An aspartate on a strand of the target, hydrogen-bonded to the binder's CDR3 loop, marks the site considered here. The target is the FAD-binding FR-type domain of the dihydroorotate dehydrogenase B (NAD(+)) electron transfer subunit homolog from Aquifex aeolicus, and the binder is a 125-residue nanobody.

Target sequence: LAELNAEVLENTYISGNLYRLTLRIPDKILKQIEPGHFAMIKPSDTYDPMGRRAFAVADIEEHKAVFYYDVYGKGTYLLSKRKPGERLKTFLPLGKRLFS

Starting nanobody: EVQLVESGGGLVQAGGSLRLFCAASGFTSPILVMAWLRQAPGKRREWVAYIFGKRMTDYADSVRDRFTISRDNAKNTVSLQMNSLKPEDTAIYFCAASRSVLGGFFDSEDFYDHWGQGTQVTVSS

Here is the predicted structure of the unmutated complex.
């Protein structure tokens, strides 16, 4: 488990409410990721009492991790506004069944 | 409209192997999460395995190391290789899918919004 300010590499609308988010993640952290792991990501730099959101890791590539998310509320709305080059406070990796 | 059609079920002796297939059709965007669930006679339906994205997979403890879920993204098919089958694996096996990742509980039947009709697997002792 590590906390980092992960650089946004991609944050792209796909279809419906669905977005794809790609974050730059150090390889030593990527090596710890197993299927079912997720990240807690803070959607914006501003104070938000609802805090971080959980996002399952969809894929791992060299130096990056890929996430998908639906926009359904304020937190994910704010996340959808983040652009490549911005940084997001991110806890990664967290266990497979933290909220199951 | 998304349709899921299972195939590959049948009768097999304990210790044997079987491969199930699920074909998805009628969608206009990628299906992100696909899963297998099963329902034995007189029991509640239980999750067996899921695949998220290209290769992020997980399994119920009862089938871990015996079953393998895999996916052909080009054809939107998913398969379940079942090895070392036991009589307790006897069940109707359902393919399920979700186009949303909201909630993130891929091991819960309530997460899935598209279902096949099921295929029977019977494992004799």
């Amino acid at each position: 488990l590590a906390e980092l300010n992960a650089e946004v590499l991609e944050n792209t609308y796909i279809s419906g409410n669905l977005y794809r988010l790609t974050l730059r993640i150090p390889d030593k952290i990527l090596k710890q990721i197993e299927p079912g792991h997720f990240a807690m990501i803070k959607p914006s730099d501003t104070y938000d009492p609802m805090g971080r959101r959980a996002f399952a890791v969809a894929d791992i590539e060299e130096h990056k991790a890929v996430f998908y998310y639906d926009v359904y509320g304020k937190g994910t709305y704010l996340l959808s506004k983040r652009k490549p080059g911005e940084r997001l406070k991110t806890f990664l990796p967290l266990g497979k069944r933290l909220f199951s | 409209e998304v349709q899921l059609v299972e195939s590959g079920g049948g009768l097999v002796q304990a210790g044997g192997s079987l491969r199930l297939f699920c074909a998805a059709s009628g969608f206009t965007s990628p299906i992100l999460v696909m899963a297998w669930l099963r329902q034995a006679p007189g029991k509640r339906r239980e999750w067996v395995a899921y695949i998220f994205g290209k290769r992020m997979t997980d399994y119920a403890d009862s089938v871990r190391d015996r079953f393998t879920i895999s996916r052909d993204n080009a054809k939107n098919t998913v398969s379940l290789q079942m090895n070392s089958l036991k009589p307790e694996d006897t069940a109707i096996y359902f393919c399920a899918a979700s186009r949303s990742v909201l909630g993130g509980f891929f091991d819960s039947e309530d997460f899935y919004d598209h279902w096949g009709q099921g295929t029977q697997v019977t494992v004799s002792s």

All structures and effects on binding are computed estimates, presumably reasonable, and none is measured. Numbering is sequential along each chain and follows no antibody scheme. Every mutation is in the binder, and each step is made on and compared with the incumbent, the best design so far.

At the start, binder Ser100, Val101 and Leu102 hydrogen-bond to that aspartate, target Asp70. In CDR2, Phe52 and Met56 cover the target stretch from Ala56 to Ile60, while Leu32 of CDR1 lies against target Leu18 and Tyr68. Binder Asp58 and Asp107 form salt bridges with target Arg97.

Step 1 changes serine 29 to aspartate, phenylalanine 52 to leucine, methionine 56 to phenylalanine and phenylalanine 105 to glycine, and the design ranks far worse. The binder can no longer be placed reliably, so its new contacts are unknown. Reshaping the CDR2 surface while removing the CDR3 ring that meets target Phe99 may disturb too much nonpolar packing at once.

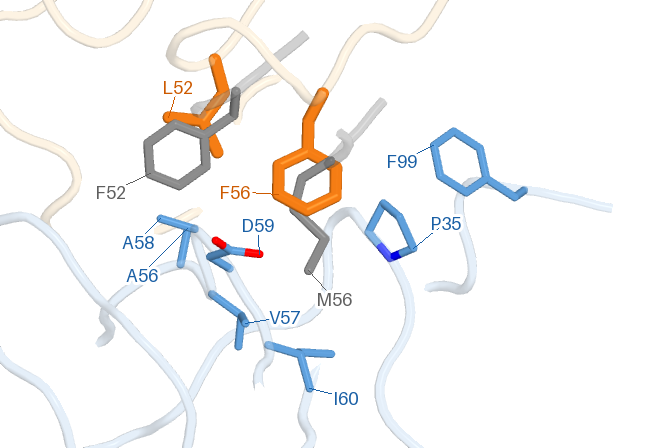
Methionine 56 to phenylalanine and phenylalanine 52 to leucine near target Pro35 and Ala56 to Ile60, with old side chains gray, new ones orange and target residues blue. Throughout, dashed lines are the polar contacts of just the one model drawn; the text counts only contacts that most of the models share.

Step 2, serine 100 to glycine with aspartate 107 to leucine, leaves the ranking about the same. CDR3 gives up the serine's hydrogen bond to target Asp70 and the salt bridge to Arg97, while the new leucine settles against target Phe99 and Ser100. Added packing may offset the lost polar contacts. The starting design remains the incumbent.

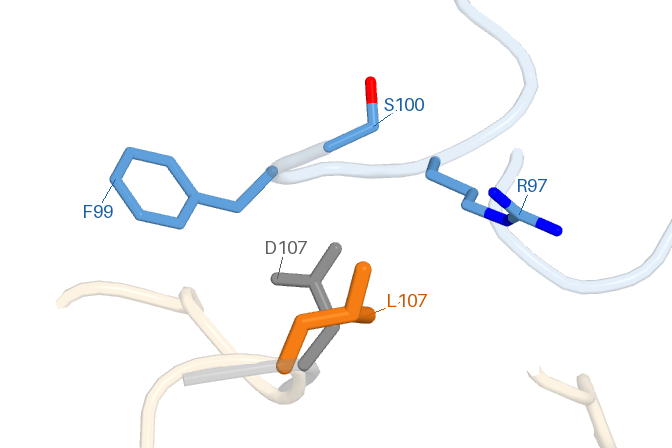
Aspartate 107 to leucine, with target Arg97, Phe99 and Ser100.

In step 3, aspartate 58 to valine and glycine 104 to methionine make the modelled interaction much stronger. Where glycine had no steady contact, Met104 of CDR3 reaches target Phe38, Ala54, Phe55 and Ala56, plausibly burying a nonpolar patch. Val58 of CDR2 exchanges a salt bridge for contact with target Pro35. Target Arg97 also loses its pairing with binder Asp107 and its like-charge approach to binder Arg64. Both mutations are carried forward, though this step cannot separate their contributions.

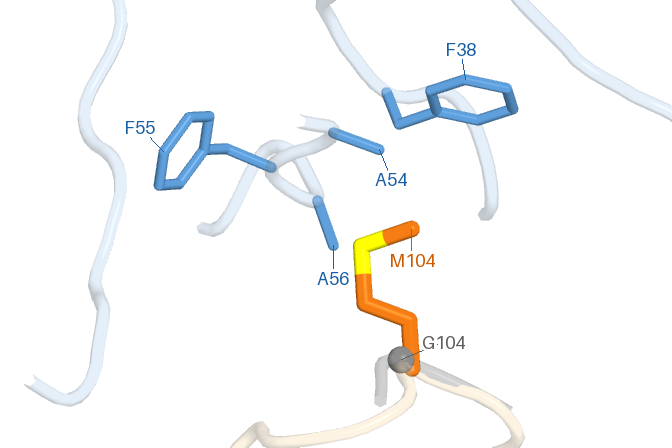
Glycine 104 to methionine, with target Phe38, Ala54, Phe55 and Ala56.

Step 4 takes glycine 53 to alanine and ranks better. This CDR2 position previously only grazed target Ala58 and now rests against it, suggesting that the added methyl group fills a small gap. Ala53 joins the incumbent.

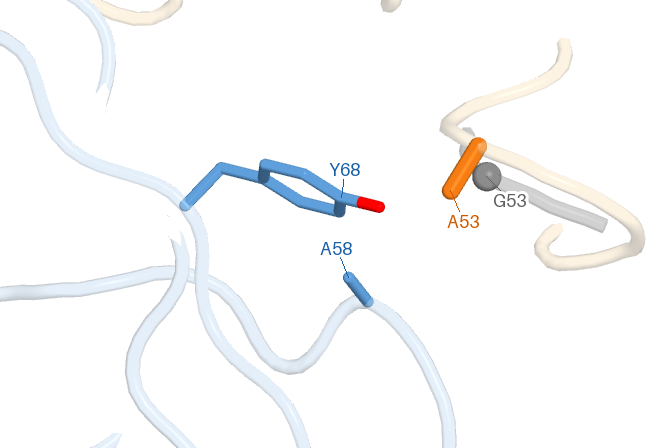
Glycine 53 to alanine, with target Ala58 and Tyr68.

With valine 58 to serine and leucine 102 to tryptophan in step 5, the modelled interaction becomes much weaker. The small polar serine loses contact with target Pro35. Tryptophan keeps the backbone hydrogen bond to target Asp70 and the contact with Tyr72, so the visible loss is at binder position 58, although the bulky indole may carry its own cost.

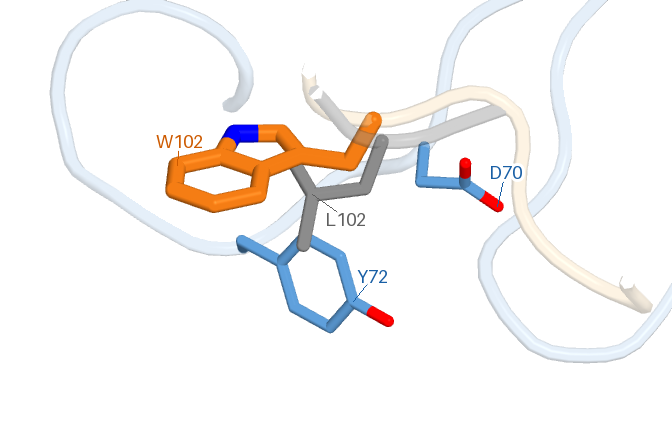
Leucine 102 to tryptophan, with target Asp70 and Tyr72.

Step 6, arginine 55 to lysine, makes no appreciable difference to the ranking. Either positively charged side chain forms a salt bridge from CDR2 to target Asp59, and the incumbent keeps arginine.

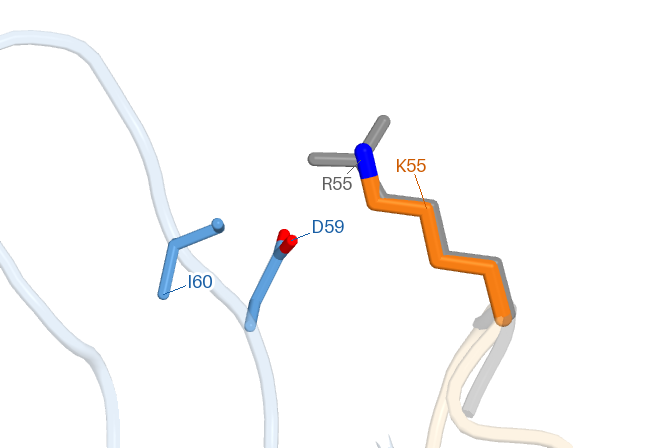
Arginine 55 to lysine, with target Asp59 and Ile60.

Step 7 combines arginine 55 to lysine, tyrosine 59 to threonine, serine 100 to aspartate and aspartate 107 to tyrosine, and ranks far worse. Binder Asp100 puts a negative charge beside target Asp70, where serine offered a hydrogen bond, and binder Leu102 loses its backbone bond to the same residue. Repulsion is a likely cause, though Lys55 also slips out of the salt bridge with target Asp59.

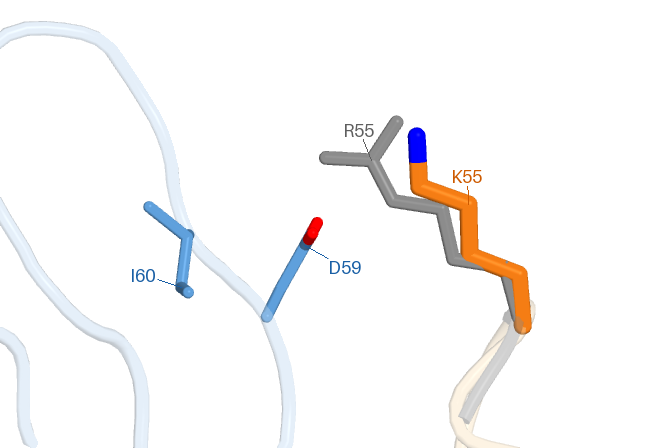
Arginine 55 to lysine in this combination, beside target Asp59 and Ile60.

Changing leucine 32 to isoleucine in step 8 leaves the modelled interaction essentially unchanged. Both isomers lie against target Leu18 and Tyr68, so the branching seems to matter little, and leucine stays.

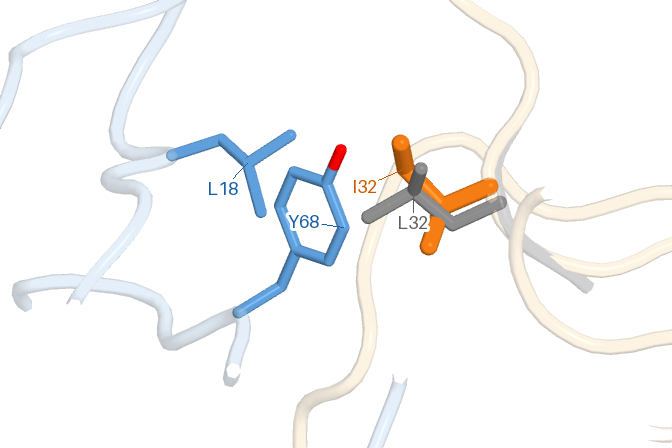
Leucine 32 to isoleucine, with target Leu18 and Tyr68.

Step 9, leucine 32 to phenylalanine, ranks worse. The ring still meets target Leu18 and Tyr68, but nearby binder Pro30 loses contact with target Ile14. The larger side chain may nudge CDR1 out of position.

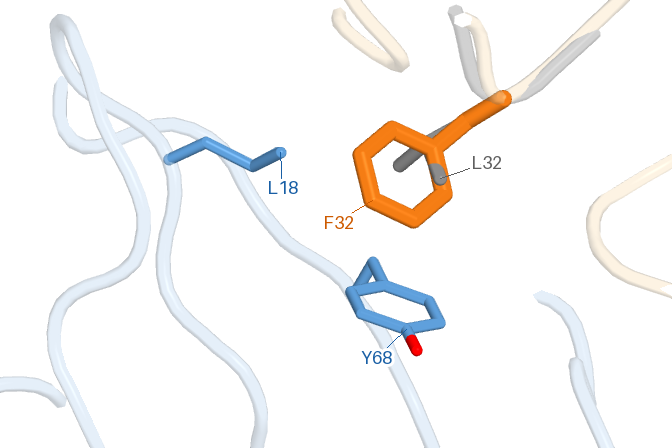
Leucine 32 to phenylalanine, with target Leu18 and Tyr68.

Step 10 changes threonine 28 to proline and ranks about level with the incumbent, which is retained. Neither CDR1 residue engages the target steadily. Binder Val101 loses its contact with target Tyr68, and binder Pro30 again leaves target Ile14, so that loss alone probably does not explain step 9.

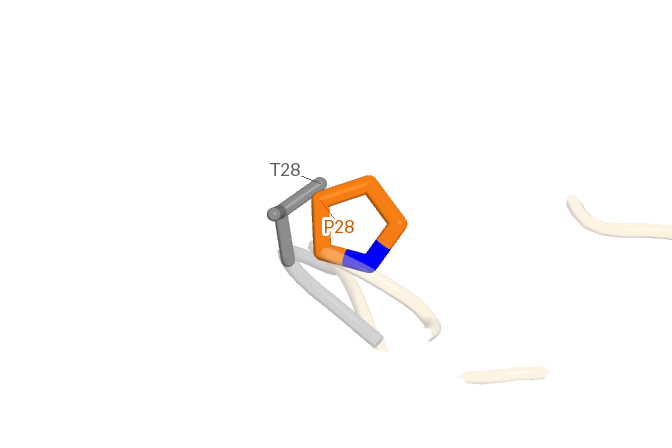
Threonine 28 to proline, with no target residue close enough to draw.

Returning valine 58 to aspartate in step 11 weakens the modelled interaction. Contact with target Pro35 disappears, and the aspartate only brushes target Lys96 without regaining the salt bridge to Arg97. This single mutation shows that Val58 contributes in its own right, probably because its nonpolar side chain suits the proline ring.

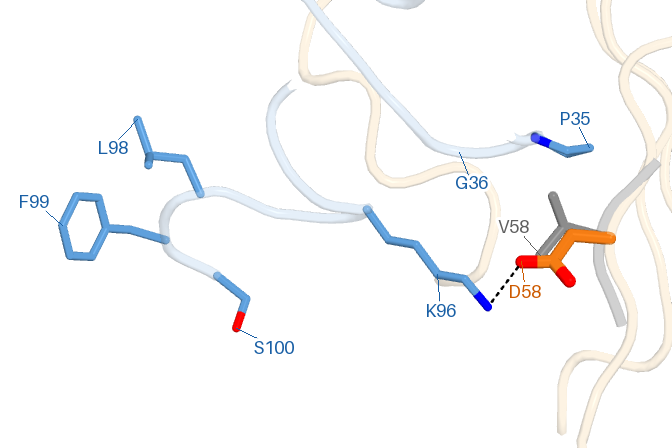
Valine 58 to aspartate, with target residues including Pro35, Gly36 and Lys96.

In step 12, threonine 57 to valine has little effect on rank and is not adopted. Either CDR2 residue only skims target Pro35, so replacing the hydroxyl with a methyl group changes little at the interface.

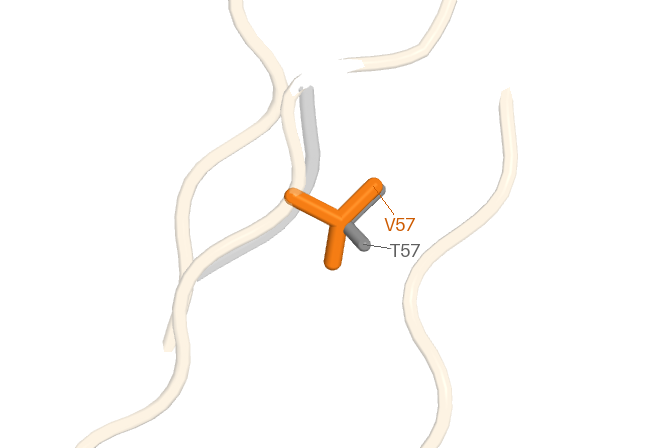
Threonine 57 to valine, with no target residue near enough to be shown.

Step 13 brings together valine 58 to glutamate, valine 101 to isoleucine, leucine 102 to glycine and methionine 104 to glycine, and the modelled interaction is far weaker. The glycines give up the backbone bond from position 102 to target Asp70, the contact with Tyr72 and the patch around Phe38. These losses probably dominate, since Ile101 preserves the valine's contacts, and Glu58 still touches target Pro35 while adding a salt bridge to Lys96.

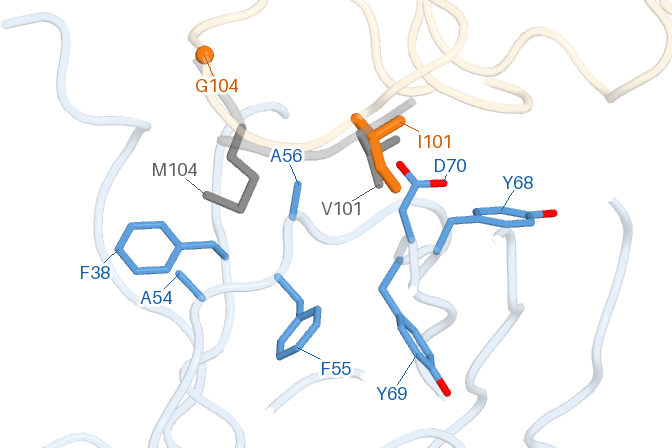
Valine 101 to isoleucine and methionine 104 to glycine, with target Phe38, Ala54 to Ala56 and Tyr68 to Asp70.

Valine 101 to histidine, in step 14, ranks worse. Valine lies against target Tyr68 and Tyr69, whereas the larger, more polar histidine meets Tyr72 instead. Binder positions 101 and 102 both lose their backbone hydrogen bonds to target Asp70, which suggests that a branched aliphatic side chain here holds the loop in register.

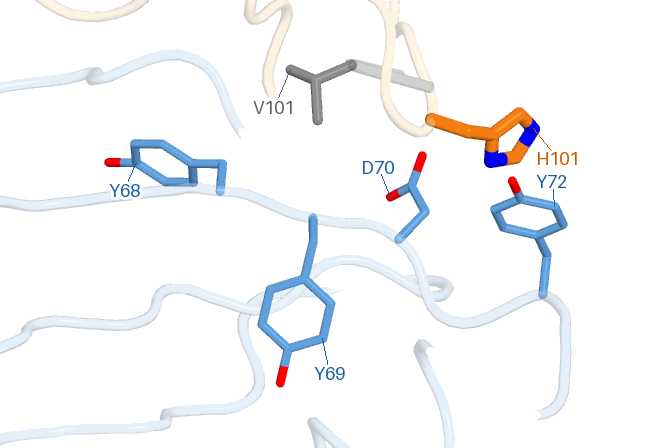
Valine 101 to histidine, with target Tyr68, Tyr69, Asp70 and Tyr72.

Step 15 makes the mutations leucine 32 to phenylalanine, arginine 55 to lysine, leucine 102 to phenylalanine and methionine 104 to isoleucine, and the design ranks worse. Binder Phe32 and Lys55 have no steady hold on the target, while Phe102 and Ile104 keep their predecessors' contacts. Phe32 is unfavorable alone and may account for the decline, leaving the effect of the CDR3 mutations unresolved.

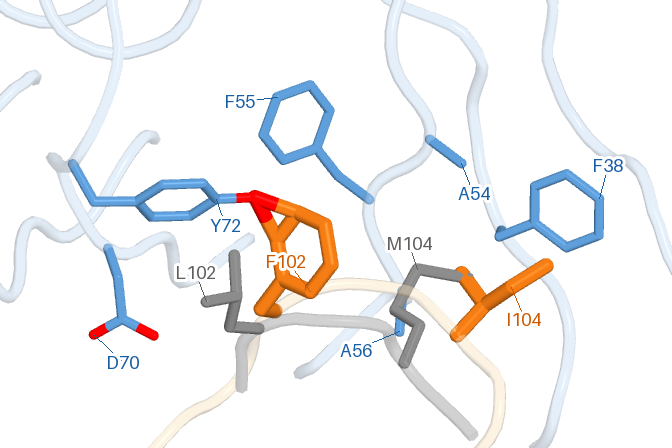
Methionine 104 to isoleucine and leucine 102 to phenylalanine, with target Phe38, Ala54 to Ala56, Asp70 and Tyr72.

After leucine 102 to valine in step 16, the ranking is much as before. Valine sits against target Asp70 and Tyr72 but lacks the backbone hydrogen bond, so that bond appears dispensable when packing remains. The incumbent keeps leucine.

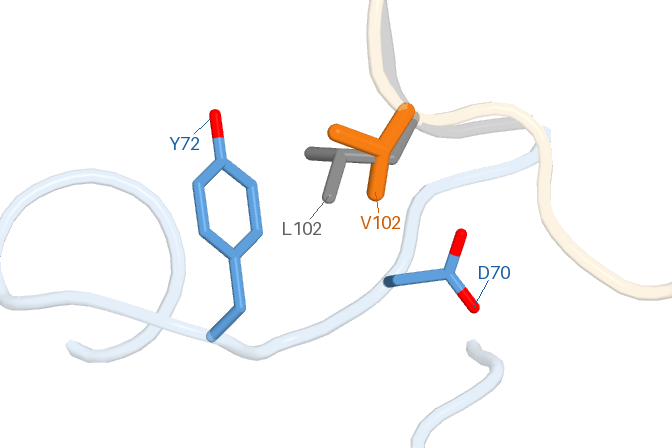
Leucine 102 to valine, with target Asp70 and Tyr72.

Step 17 changes phenylalanine 52 to tyrosine, arginine 99 to leucine, aspartate 107 to alanine and aspartate 113 to lysine, and the modelled interaction gets stronger. Tyr52 still covers target Ala56, Val57 and Ala58, now also touches Tyr68, and hydrogen-bonds to the backbone of Ala56 and Tyr68. None of the new CDR3 residues contacts the target steadily, so the tyrosine hydroxyl is the likeliest source of the gain, although no variant isolates it. All four mutations are carried forward.

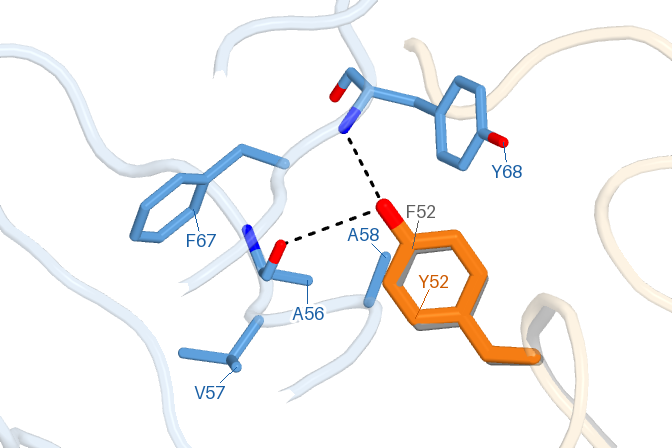
Phenylalanine 52 to tyrosine, with target Ala56 to Ala58, Phe67 and Tyr68.

Step 18 combines serine 29 to leucine, leucine 32 to tryptophan, arginine 55 to lysine and leucine 102 to tyrosine, and ranks far worse. The contacts do not explain the drop: Trp32, Lys55 and Tyr102 keep their target partners, and Leu29 merely grazes target Ser15 and Gly16. Excess bulk is one possibility, as every variant with an aromatic residue at binder position 32 or 102 ranks below its incumbent.

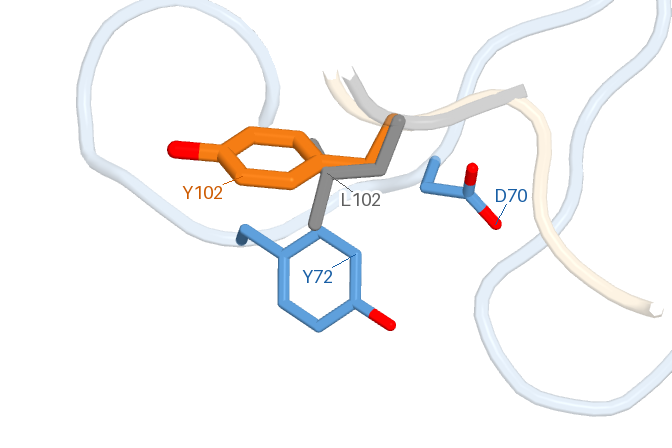
Leucine 102 to tyrosine, with target Asp70 and Tyr72.

The best design overall is that of step 17, which carries Tyr52, Ala53, Val58, Leu99, Met104, Ala107 and Lys113. It ranks far better than the start, and its interface is predicted with confidence.

Final nanobody: EVQLVESGGGLVQAGGSLRLFCAASGFTSPILVMAWLRQAPGKRREWVAYIYAKRMTVYADSVRDRFTISRDNAKNTVSLQMNSLKPEDTAIYFCAASLSVLGMFFASEDFYKHWGQGTQVTVSS

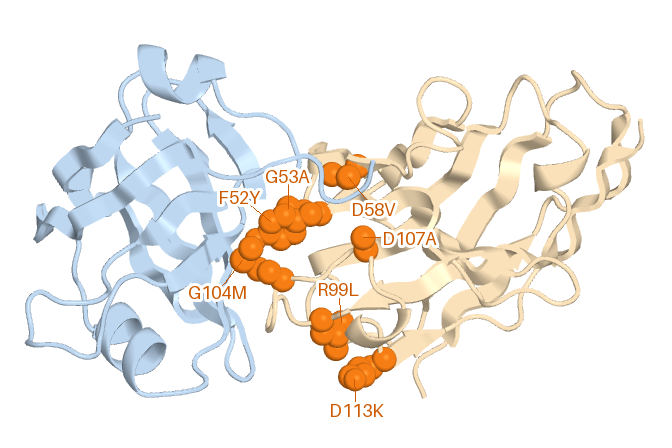
The whole final complex, with the target pale blue, the binder pale orange and side chains that differ from the start as orange spheres.

Against this target, the predictions favor closely fitted nonpolar side chains supported by hydrogen bonds. In CDR2, they favor a tyrosine at 52 that reaches the target backbone, alanine at 53 against target Ala58 and valine at 58 against target Pro35. Binder Met56 is retained between them, and either arginine or lysine at 55 can pair with target Asp59. In CDR3, they favor a hydrophobic side chain such as methionine at 104 over the patch around target Phe38, aliphatic residues at 101 and 102 along the target's tyrosines, and a small neutral residue at 100. Position 32 of CDR1 accepts leucine or isoleucine.

Single mutations argue against phenylalanine at binder position 32, aspartate at 58 and histidine at 101. With less certainty, because the evidence comes from combined mutations, the predictions also disfavor aromatic residues at 102, glycine at 102 or 104, and a negative charge beside target Asp70.